Nanobody designs against ribosome-binding factor A

The site on ribosome-binding factor A from Candidatus Izimaplasma posed a problem of mixed chemistry. Charged and hydrophobic side chains lay together across helices, strands and loops, so a binder had to cover nonpolar surface without burying unpaired charges. All structures and effects on binding here came from structure prediction, and are at best reasonable guesses rather than measurements.

Target: MSRIDHLQTSILRALTNIYRRDVKDDAIGFMTITEVRLTNDYSYLTIYYTILGADNKRAAAGKALERSSRFVRSRLAQTVKMRKVPNLLFKYDESLDHGNLITEGLKKVLTEDE

Starting nanobody: QVQLVESGGGLVQAGGSLRLSCAASERTITILDMGWFRQAPGKEREFVAAINMDGGRTDYADSVKGRFTISRDNNKNTISLQMNSLKPEDTAVYYCAAAESYYDGDRYIAEIHWGQGTQVTVSS

Folding the sequences together gives this model.
């Protein structure tokens, strides 16, 4: 596992805990971080997330993630040791919608790719 | 990894009630938020209800508010969906979903898992 891969694993764990324990914005809802991608120069961290909730709450959740971003970035810097603290970018992960793509014919593909 | 096992589906007349249950089989996994989705024939899977890790916050689709109640057993990683005043349009396969995290010895993993579904049929 590369150094970036180790760091991304630590960041994903830390962010999951920060959003569960420290962020008190109900508009985020039932958000799950599914992946993070850190640039090689540590400038940007893309946070992929999904929401267990109705589709119409997705835009509000995205805005709540943006407005809490500075707080979360500060808490991440306190939790994970990094040479440089990245700027946070948020991208909705359409993978929760796999249920709509997981029909009888498609579900074998997803399970066999494990 | 985790296996989600739904139970409680069946055939019921309109106006009746059913209680669905979903249990996570793996005790080494941290179960975060859980919820229910449903999919009727020819339609996309839609959100029904969700409950947070502590059980203190819930959310419902507008179409089920006041009729369905999600609950969580703090000790068993089990959620339930009490479905009252059922209507024919509630007919669907109901899927349990869980946001899960675990440490596999080398890395932290977070993902969404789905159950296999349980059929609910509401006759008029």
């Amino acid at each position: 596992m590369s150094r970036i891969d180790h760091l991304q694993t630590s960041i994903l764990r830390a962010l999951t805990n920060i959003y569960r324990r420290d962020v008190k914005d109900d508009a985020i809802g039932f958000m799950t971080i599914t992946e993070v991608r850190l640039t090689n120069d540590y400038s940007y961290l893309t946070i992929y997330y999904t929401i267990l909730g109705a589709d119409n709450k997705r835009a509000a959740a995205g805005k709540a993630l943006e407005r809490s971003s500075r707080f979360v970035r500060s808490r991440l810097a306190q939790t994970v040791k990094m040479r440089k603290v990245p700027n946070l970018l948020f991208k909705y992960d359409e993978s929760l919608d796999h249920g709509n793509l997981i029909t009888e014919g498609l579900k074998k593909v997803l399970t066999e790719d494990e | 990894q985790v296996q989600l096992v739904e139970s409680g589906g069946g055939l019921v007349q309109a106006g009746g009630s059913l209680r669905l249950s979903c249990a996570a089989s793996e005790r080494t996994i941290t179960i975060l938020d859980m919820g229910w989705f449903r999919q009727a024939p020819g339609k996309e899977r839609e959100f029904v209800a969700a409950i947070n890790m502590d059980g203190g916050r819930t959310d419902y689709a507008d179409s089920v508010k006041g009729r369905f109640t999600i609950s969580r057993d703090n000790n068993k990683n089990t959620i339930s969906l009490q479905m009252n005043s059922l209507k024919p349009e509630d007919t669907a396969v109901y899927y349990c979903a869980a946001a899960e995290s675990y440490y596999d010895g080398d890395r932290y993993i977070a993902e969404i898992h789905w159950g296999q579904g349980t059929q609910v049929t509401v006759s008029s």

Numbering runs sequentially along each chain, not by an antibody scheme. Every substitution was in the binder and was made on the parent, the best design so far. The first parent was the starting nanobody, which could not be placed reliably on the target.

Design 1. L32F+Y108F changed aromatic side chains in CDR1 and CDR3, where the parent had no dependable contacts. The model suggested that the pair loosened binding. Placement remained uncertain, so contacts offered no explanation.

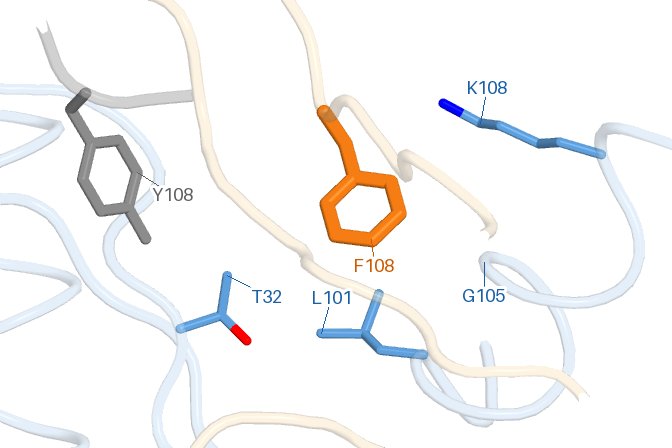
Y108F near target T32, L101 and G105, with the parent overlaid on the new pose; close-ups show old side chains in gray, new ones in orange and target residues in blue. Here and below, any dashes link polar atoms that lie close in one sampled model; the description keeps to bonds found in a majority of the models.

Design 2. R57S+I112Y removed a CDR2 charge and enlarged a CDR3 side chain, neither with known partners. This yielded a looser predicted binder, again without a trustworthy pose, and the starting sequence remained the parent.

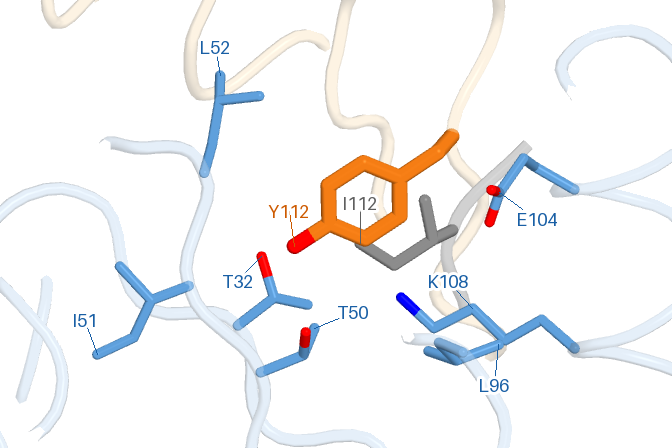
I112Y near target T32, T50 and L52.

Design 3. L32M+D54E+G55T+Y108F altered all three loops of the still unplaced parent. Here predicted binding rose sharply, and this became the parent. Binder M32 lay against target R20 and hydrogen-bonded to it through the backbone, E54 formed salt bridges with target R20 and R21, and F108 rested on target L12, R13 and T16. Binder T55 had no steady partner. Glutamate's longer reach and phenylalanine's nonpolar ring plausibly suited this helix, but no substitution was isolated.

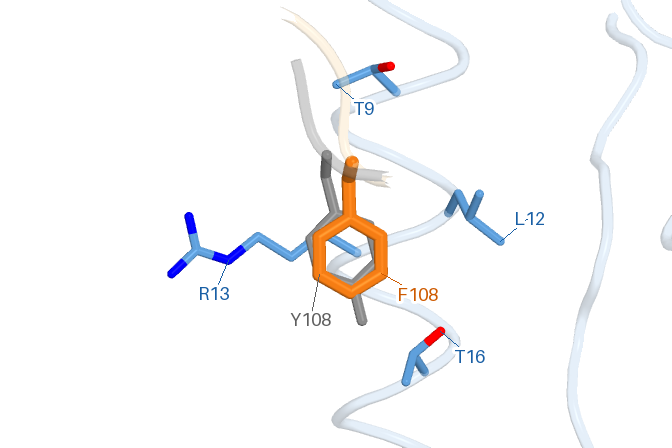
Y108F with target T9, L12, R13 and T16.

Design 4. M32D+N52Y+R107M+A110H replaced binder M32 and N52, both hydrogen-bonded to target R20, with N52 also against target F30. Binder R107 had touched target M1, and A110 had grazed the target's T32–T34 strand. The model suggested much looser binding, and no reliable pose survived. Tyrosine may have crowded the space between target R20 and F30.

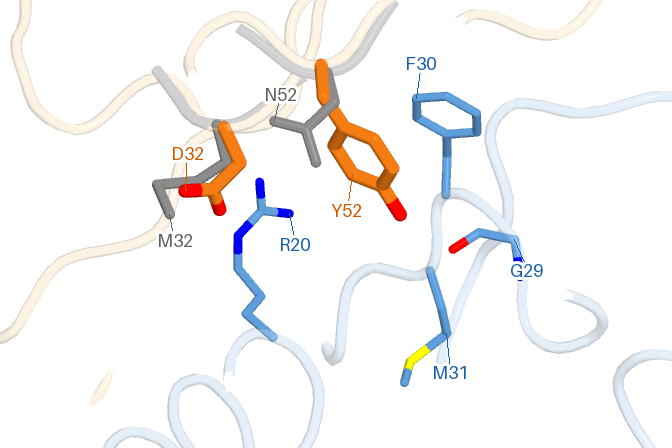
N52Y and M32D, overlaid on the parent's pose, with target R20 and F30.

Design 5. E54Q+D59W+D106E+I112Y changed binder E54, paired with target R20 and R21, and D59, which met target F30 and K57. Binder D106 had brushed target M1 and T9, and I112 had covered target T32 and T50. The result was a far looser predicted binder that could not be positioned. Removing acids that faced basic residues was a plausible cause, as was bulk at 112.

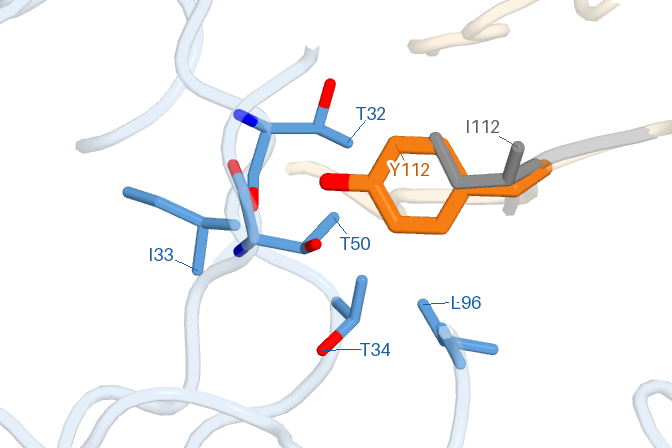
I112Y, overlaid on the parent's pose, with target T32, T34 and T50.

Design 6. A50Y+Y103D+F108Y+E111Q replaced binder A50 on target F30, Y103 on target R13, F108 on the helix around R13, and E111, which lacked a steady partner. Here predicted binding fell steeply and the pose became uncertain. Tyrosine may not have fitted at 50, or its hydroxyl may have been unwelcome at 108.

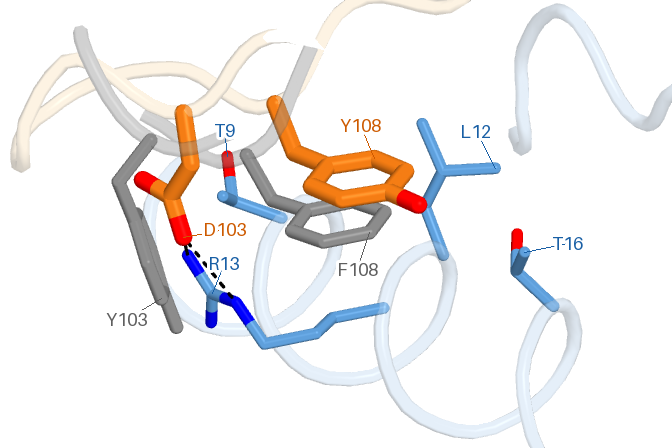
F108Y and Y103D with target L12, R13 and T16.

Design 7. D33E+F108R+I109Y+E111Q lengthened binder D33, which paired with target R20 beside F30, and replaced the helix-facing F108. Binder I109 and E111 had no consistent contacts. The model suggested far weaker binding, with no dependable placement. An arginine at 108 could have been repelled by target R13.

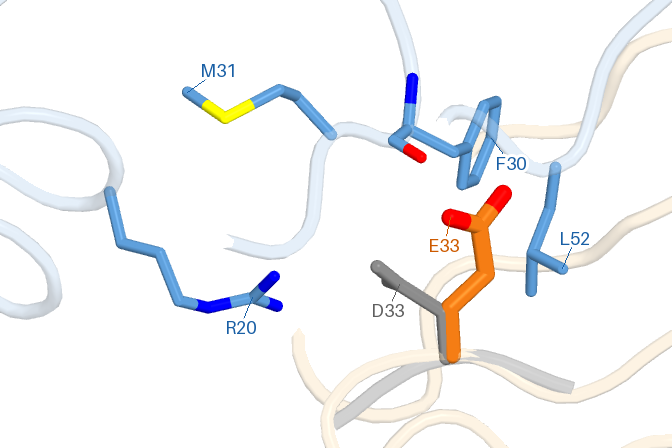
D33E, overlaid on the parent's pose, with target R20 and F30.

Design 8. A97S+Y103R+F108W+I112F changed binder A97, barely within reach of target L52, together with Y103 and F108 at target R13 and I112 on the strands. This yielded a much looser predicted binder with an unresolved pose. Like charge near target R13 and oversized rings were both candidate causes.

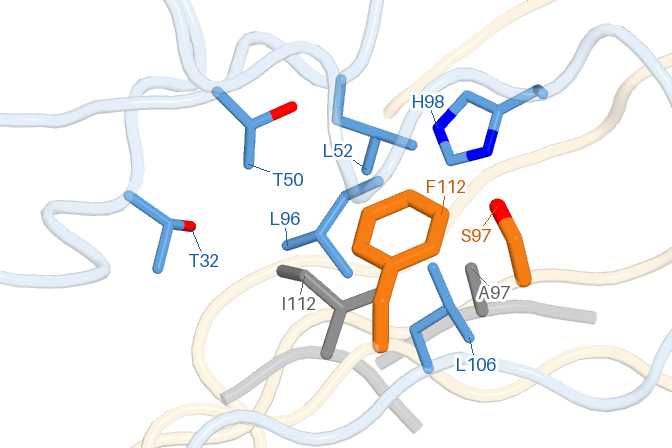
I112F and A97S with target T32, T50 and L52.

Design 9. M32Y+F108W put larger aromatics at the binder's contacts with target R20 and with target L12, R13 and T16. Here predicted binding dropped greatly, and a reliable pose was lost. Both designs with tryptophan at 108 had fared badly, hinting at limited room, though neither isolated it.

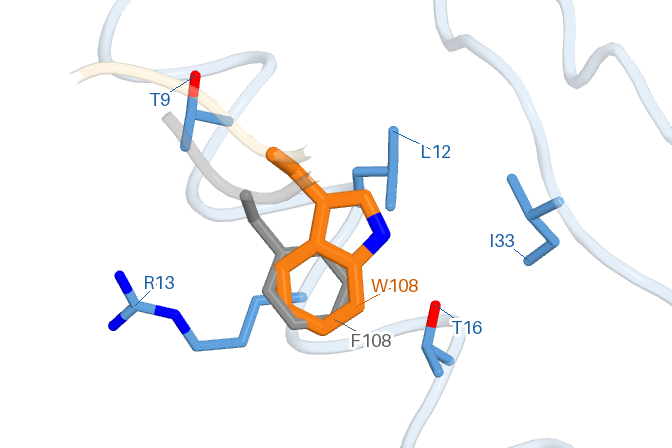
F108W with target L12, R13 and T16.

Design 10. R107S+F108G trimmed the binder side chains that lay on target M1 and on the helix around target R13. The model suggested much looser binding and gave no firm placement. Glycine probably left the helix face uncovered and made CDR3 more flexible.

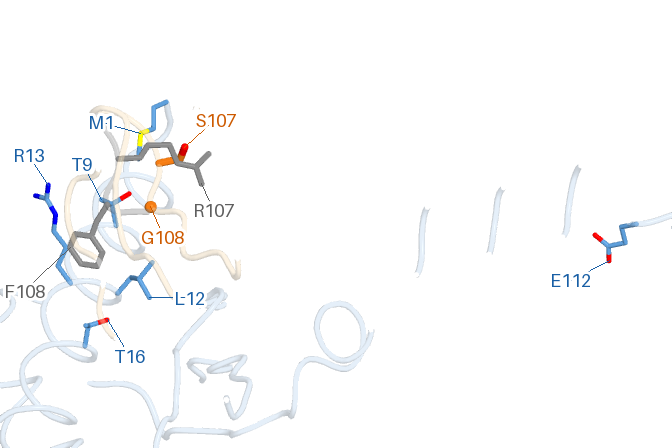
F108G and R107S with target M1, L12, R13 and T16.

Design 11. M32F+Y103D replaced the binder residues resting on target R20 and R13, respectively. This yielded a far tighter predicted binder, which became the parent. Binder D103 kept its contact with target R13 and added a salt bridge, and I112 reached target L52. Binder F32 still lay on target R20, but the backbone hydrogen bond disappeared, as did the polar links from binder D33 and N52 to that arginine. The new charge pair may have helped, although Y103D had not rescued design 6.

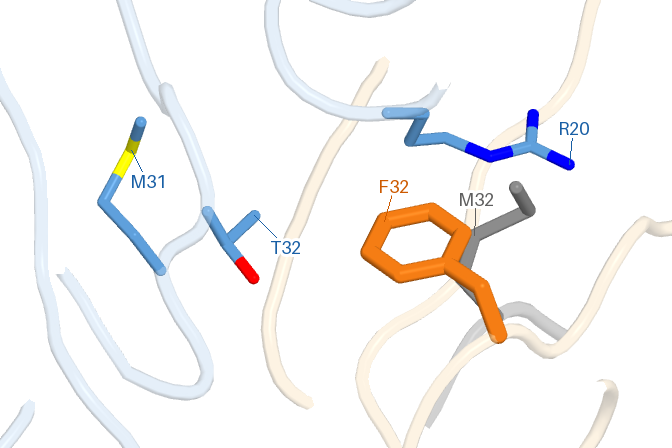
M32F with target R20, M31 and T32.

Design 12. D33N+A110S neutralized binder D33, now touching only target F30, and added a hydroxyl at A110, which skimmed the target's T32–T34 strand. Here predicted binding held about steady, so the parent was kept. Binder N33 stayed on target F30, and S110 hydrogen-bonded to the backbone of target I33. The acid was perhaps dispensable because its salt bridge was already gone.

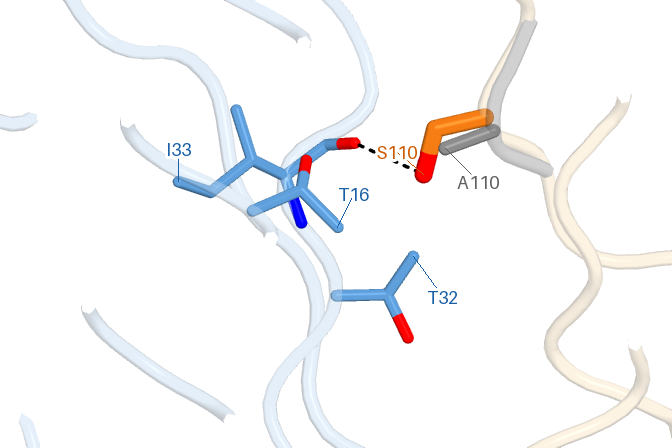
A110S with target T16, T32 and I33.

Design 13. R57I+D103Y replaced binder R57, which lay on target F30, and D103, the partner of target R13. The model suggested far looser binding, without a credible pose. Tyrosine at 103 had been compatible with a pose in design 3, which cast some suspicion on the shorter, branched isoleucine at 57.

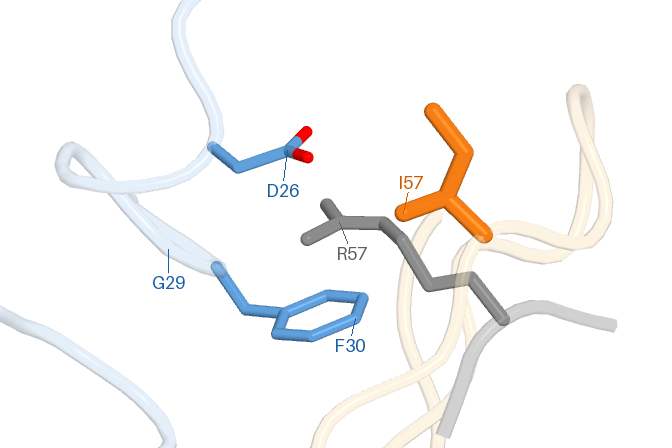
R57I with target D26, G29 and F30.

Design 14. F32L+E100V changed binder F32, on target R20, and E100, which had no steady contact. This yielded a tighter predicted binder and a new parent. Binder L32 lay on target R20 with the backbone hydrogen bond restored, and binder D33 and N52 regained their links to it. Binder V100 only grazed target L106, while binder I29 settled against that leucine. A slimmer residue at 32 may have let the polar groups close around the arginine, and removing a charge near target L106 may also have helped.

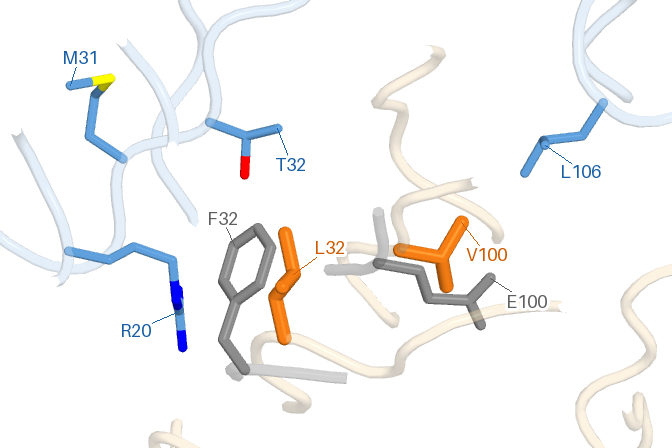
F32L and E100V with target R20 and L106.

Design 15. I29L+D103Y altered the binder's contact with target L106 and its salt bridge to target R13. Here predicted binding was roughly unchanged, and the parent stood. Binder Y103 hydrogen-bonded to target R13, and the F108 backbone gained a hydrogen bond to target T9. Binder L29 left target L106, binder Y102 left target L106 and V109, and binder G105 lost its backbone bond to target R13. Gains and losses may have balanced, and the acid at 103 was evidently not essential.

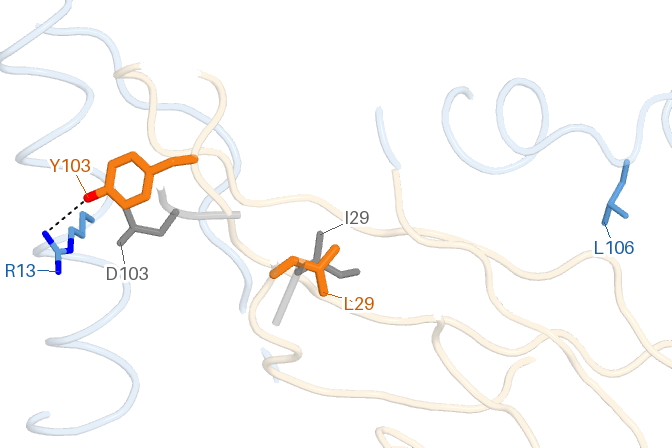
D103Y and I29L with target R13 and L106.

Design 16. R57N+D59E+I109G+A110V changed binder R57 and D59, which both lay on target F30 and paired with target D26 and K57, respectively. Binder I109 had covered target G105, L106 and V109, and A110 had skimmed the strand. The model suggested looser binding. Binder E59 preserved its contacts and V110 met target T32, but N57 lost the salt bridge and barely reached target F30. Binder G109, I29 and Y102 all ended up off target L106. The losses around target D26 and L106 probably outweighed the added strand contact.

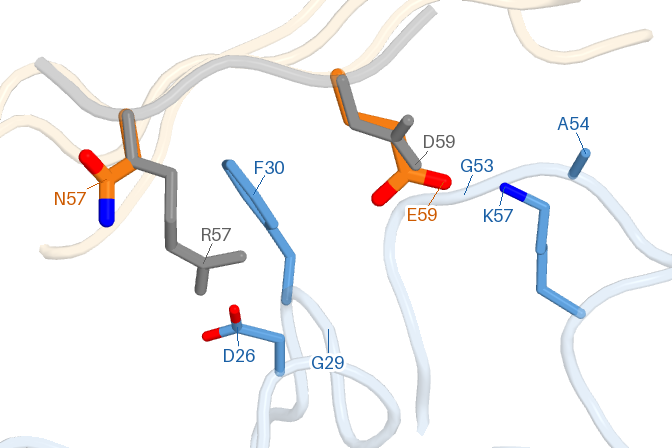
D59E and R57N with target D26, F30 and K57.

Design 17. D106Y+H113G replaced binder D106, lightly touching target H6, T9 and R13, and H113, which rested on target L106. This yielded a binder predicted to be about equivalent to the parent, which was retained. Binder Y106 remained peripheral and G113 made no steady contact. Binder K65 no longer sat close to target K57, and relief of that repulsion may have offset the lost packing.

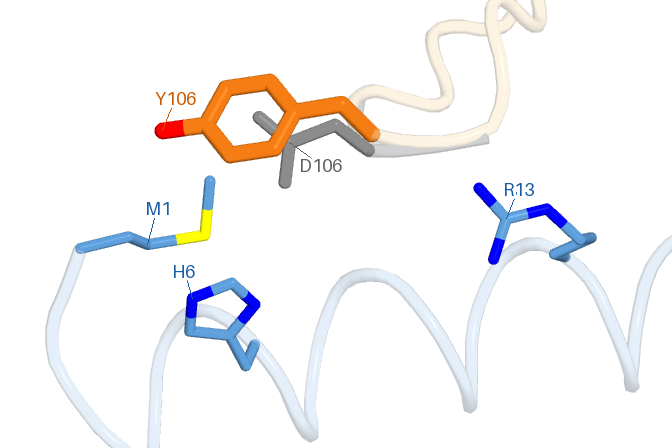
D106Y with target M1, H6 and R13.

Design 14 was the best overall, with a confidently modeled interface and far stronger predicted binding than the start. It carried D54E+G55T+E100V+Y103D+Y108F, and position 32 had returned to leucine.

Final nanobody: QVQLVESGGGLVQAGGSLRLSCAASERTITILDMGWFRQAPGKEREFVAAINMETGRTDYADSVKGRFTISRDNNKNTISLQMNSLKPEDTAVYYCAAAVSYDDGDRFIAEIHWGQGTQVTVSS

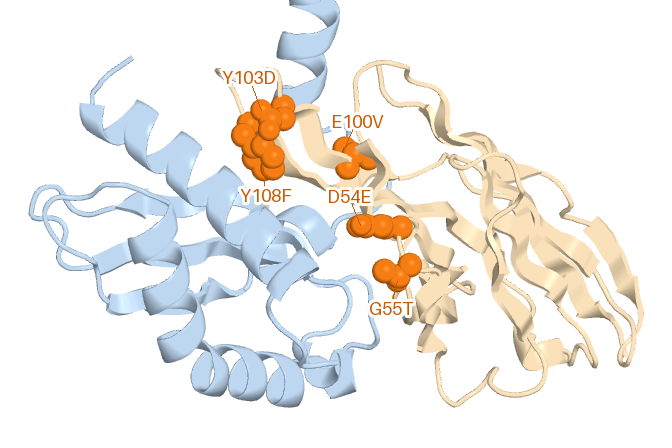
The final complex, with the target in pale blue, the binder in pale orange and side chains differing from the start as orange spheres.

The predictions favored a binder that met the target's arginines with both nonpolar and polar contacts. At target R20, that meant leucine at binder 32, with D33 and N52 as polar partners. At target L12, R13 and T16, it meant phenylalanine at binder 108, beside an aspartate or tyrosine at 103 able to bond with the arginine. Around target F30, the favored arrangement was a small binder A50, with binder R57 and D59 matching the charges of target D26 and K57.

Elsewhere the predictions favored hydrophobic cover: binder I112 on target T32, T50 and L52, framework F37 and F47 on target L52, and binder I29, Y102 and I109 on target L106. They disfavored designs with aromatics at binder 50, 52 or 112, with a shorter residue at 57, with arginine facing target R13, or with F108 replaced. Because substitutions always came in groups, these preferences remained inferences about individual positions.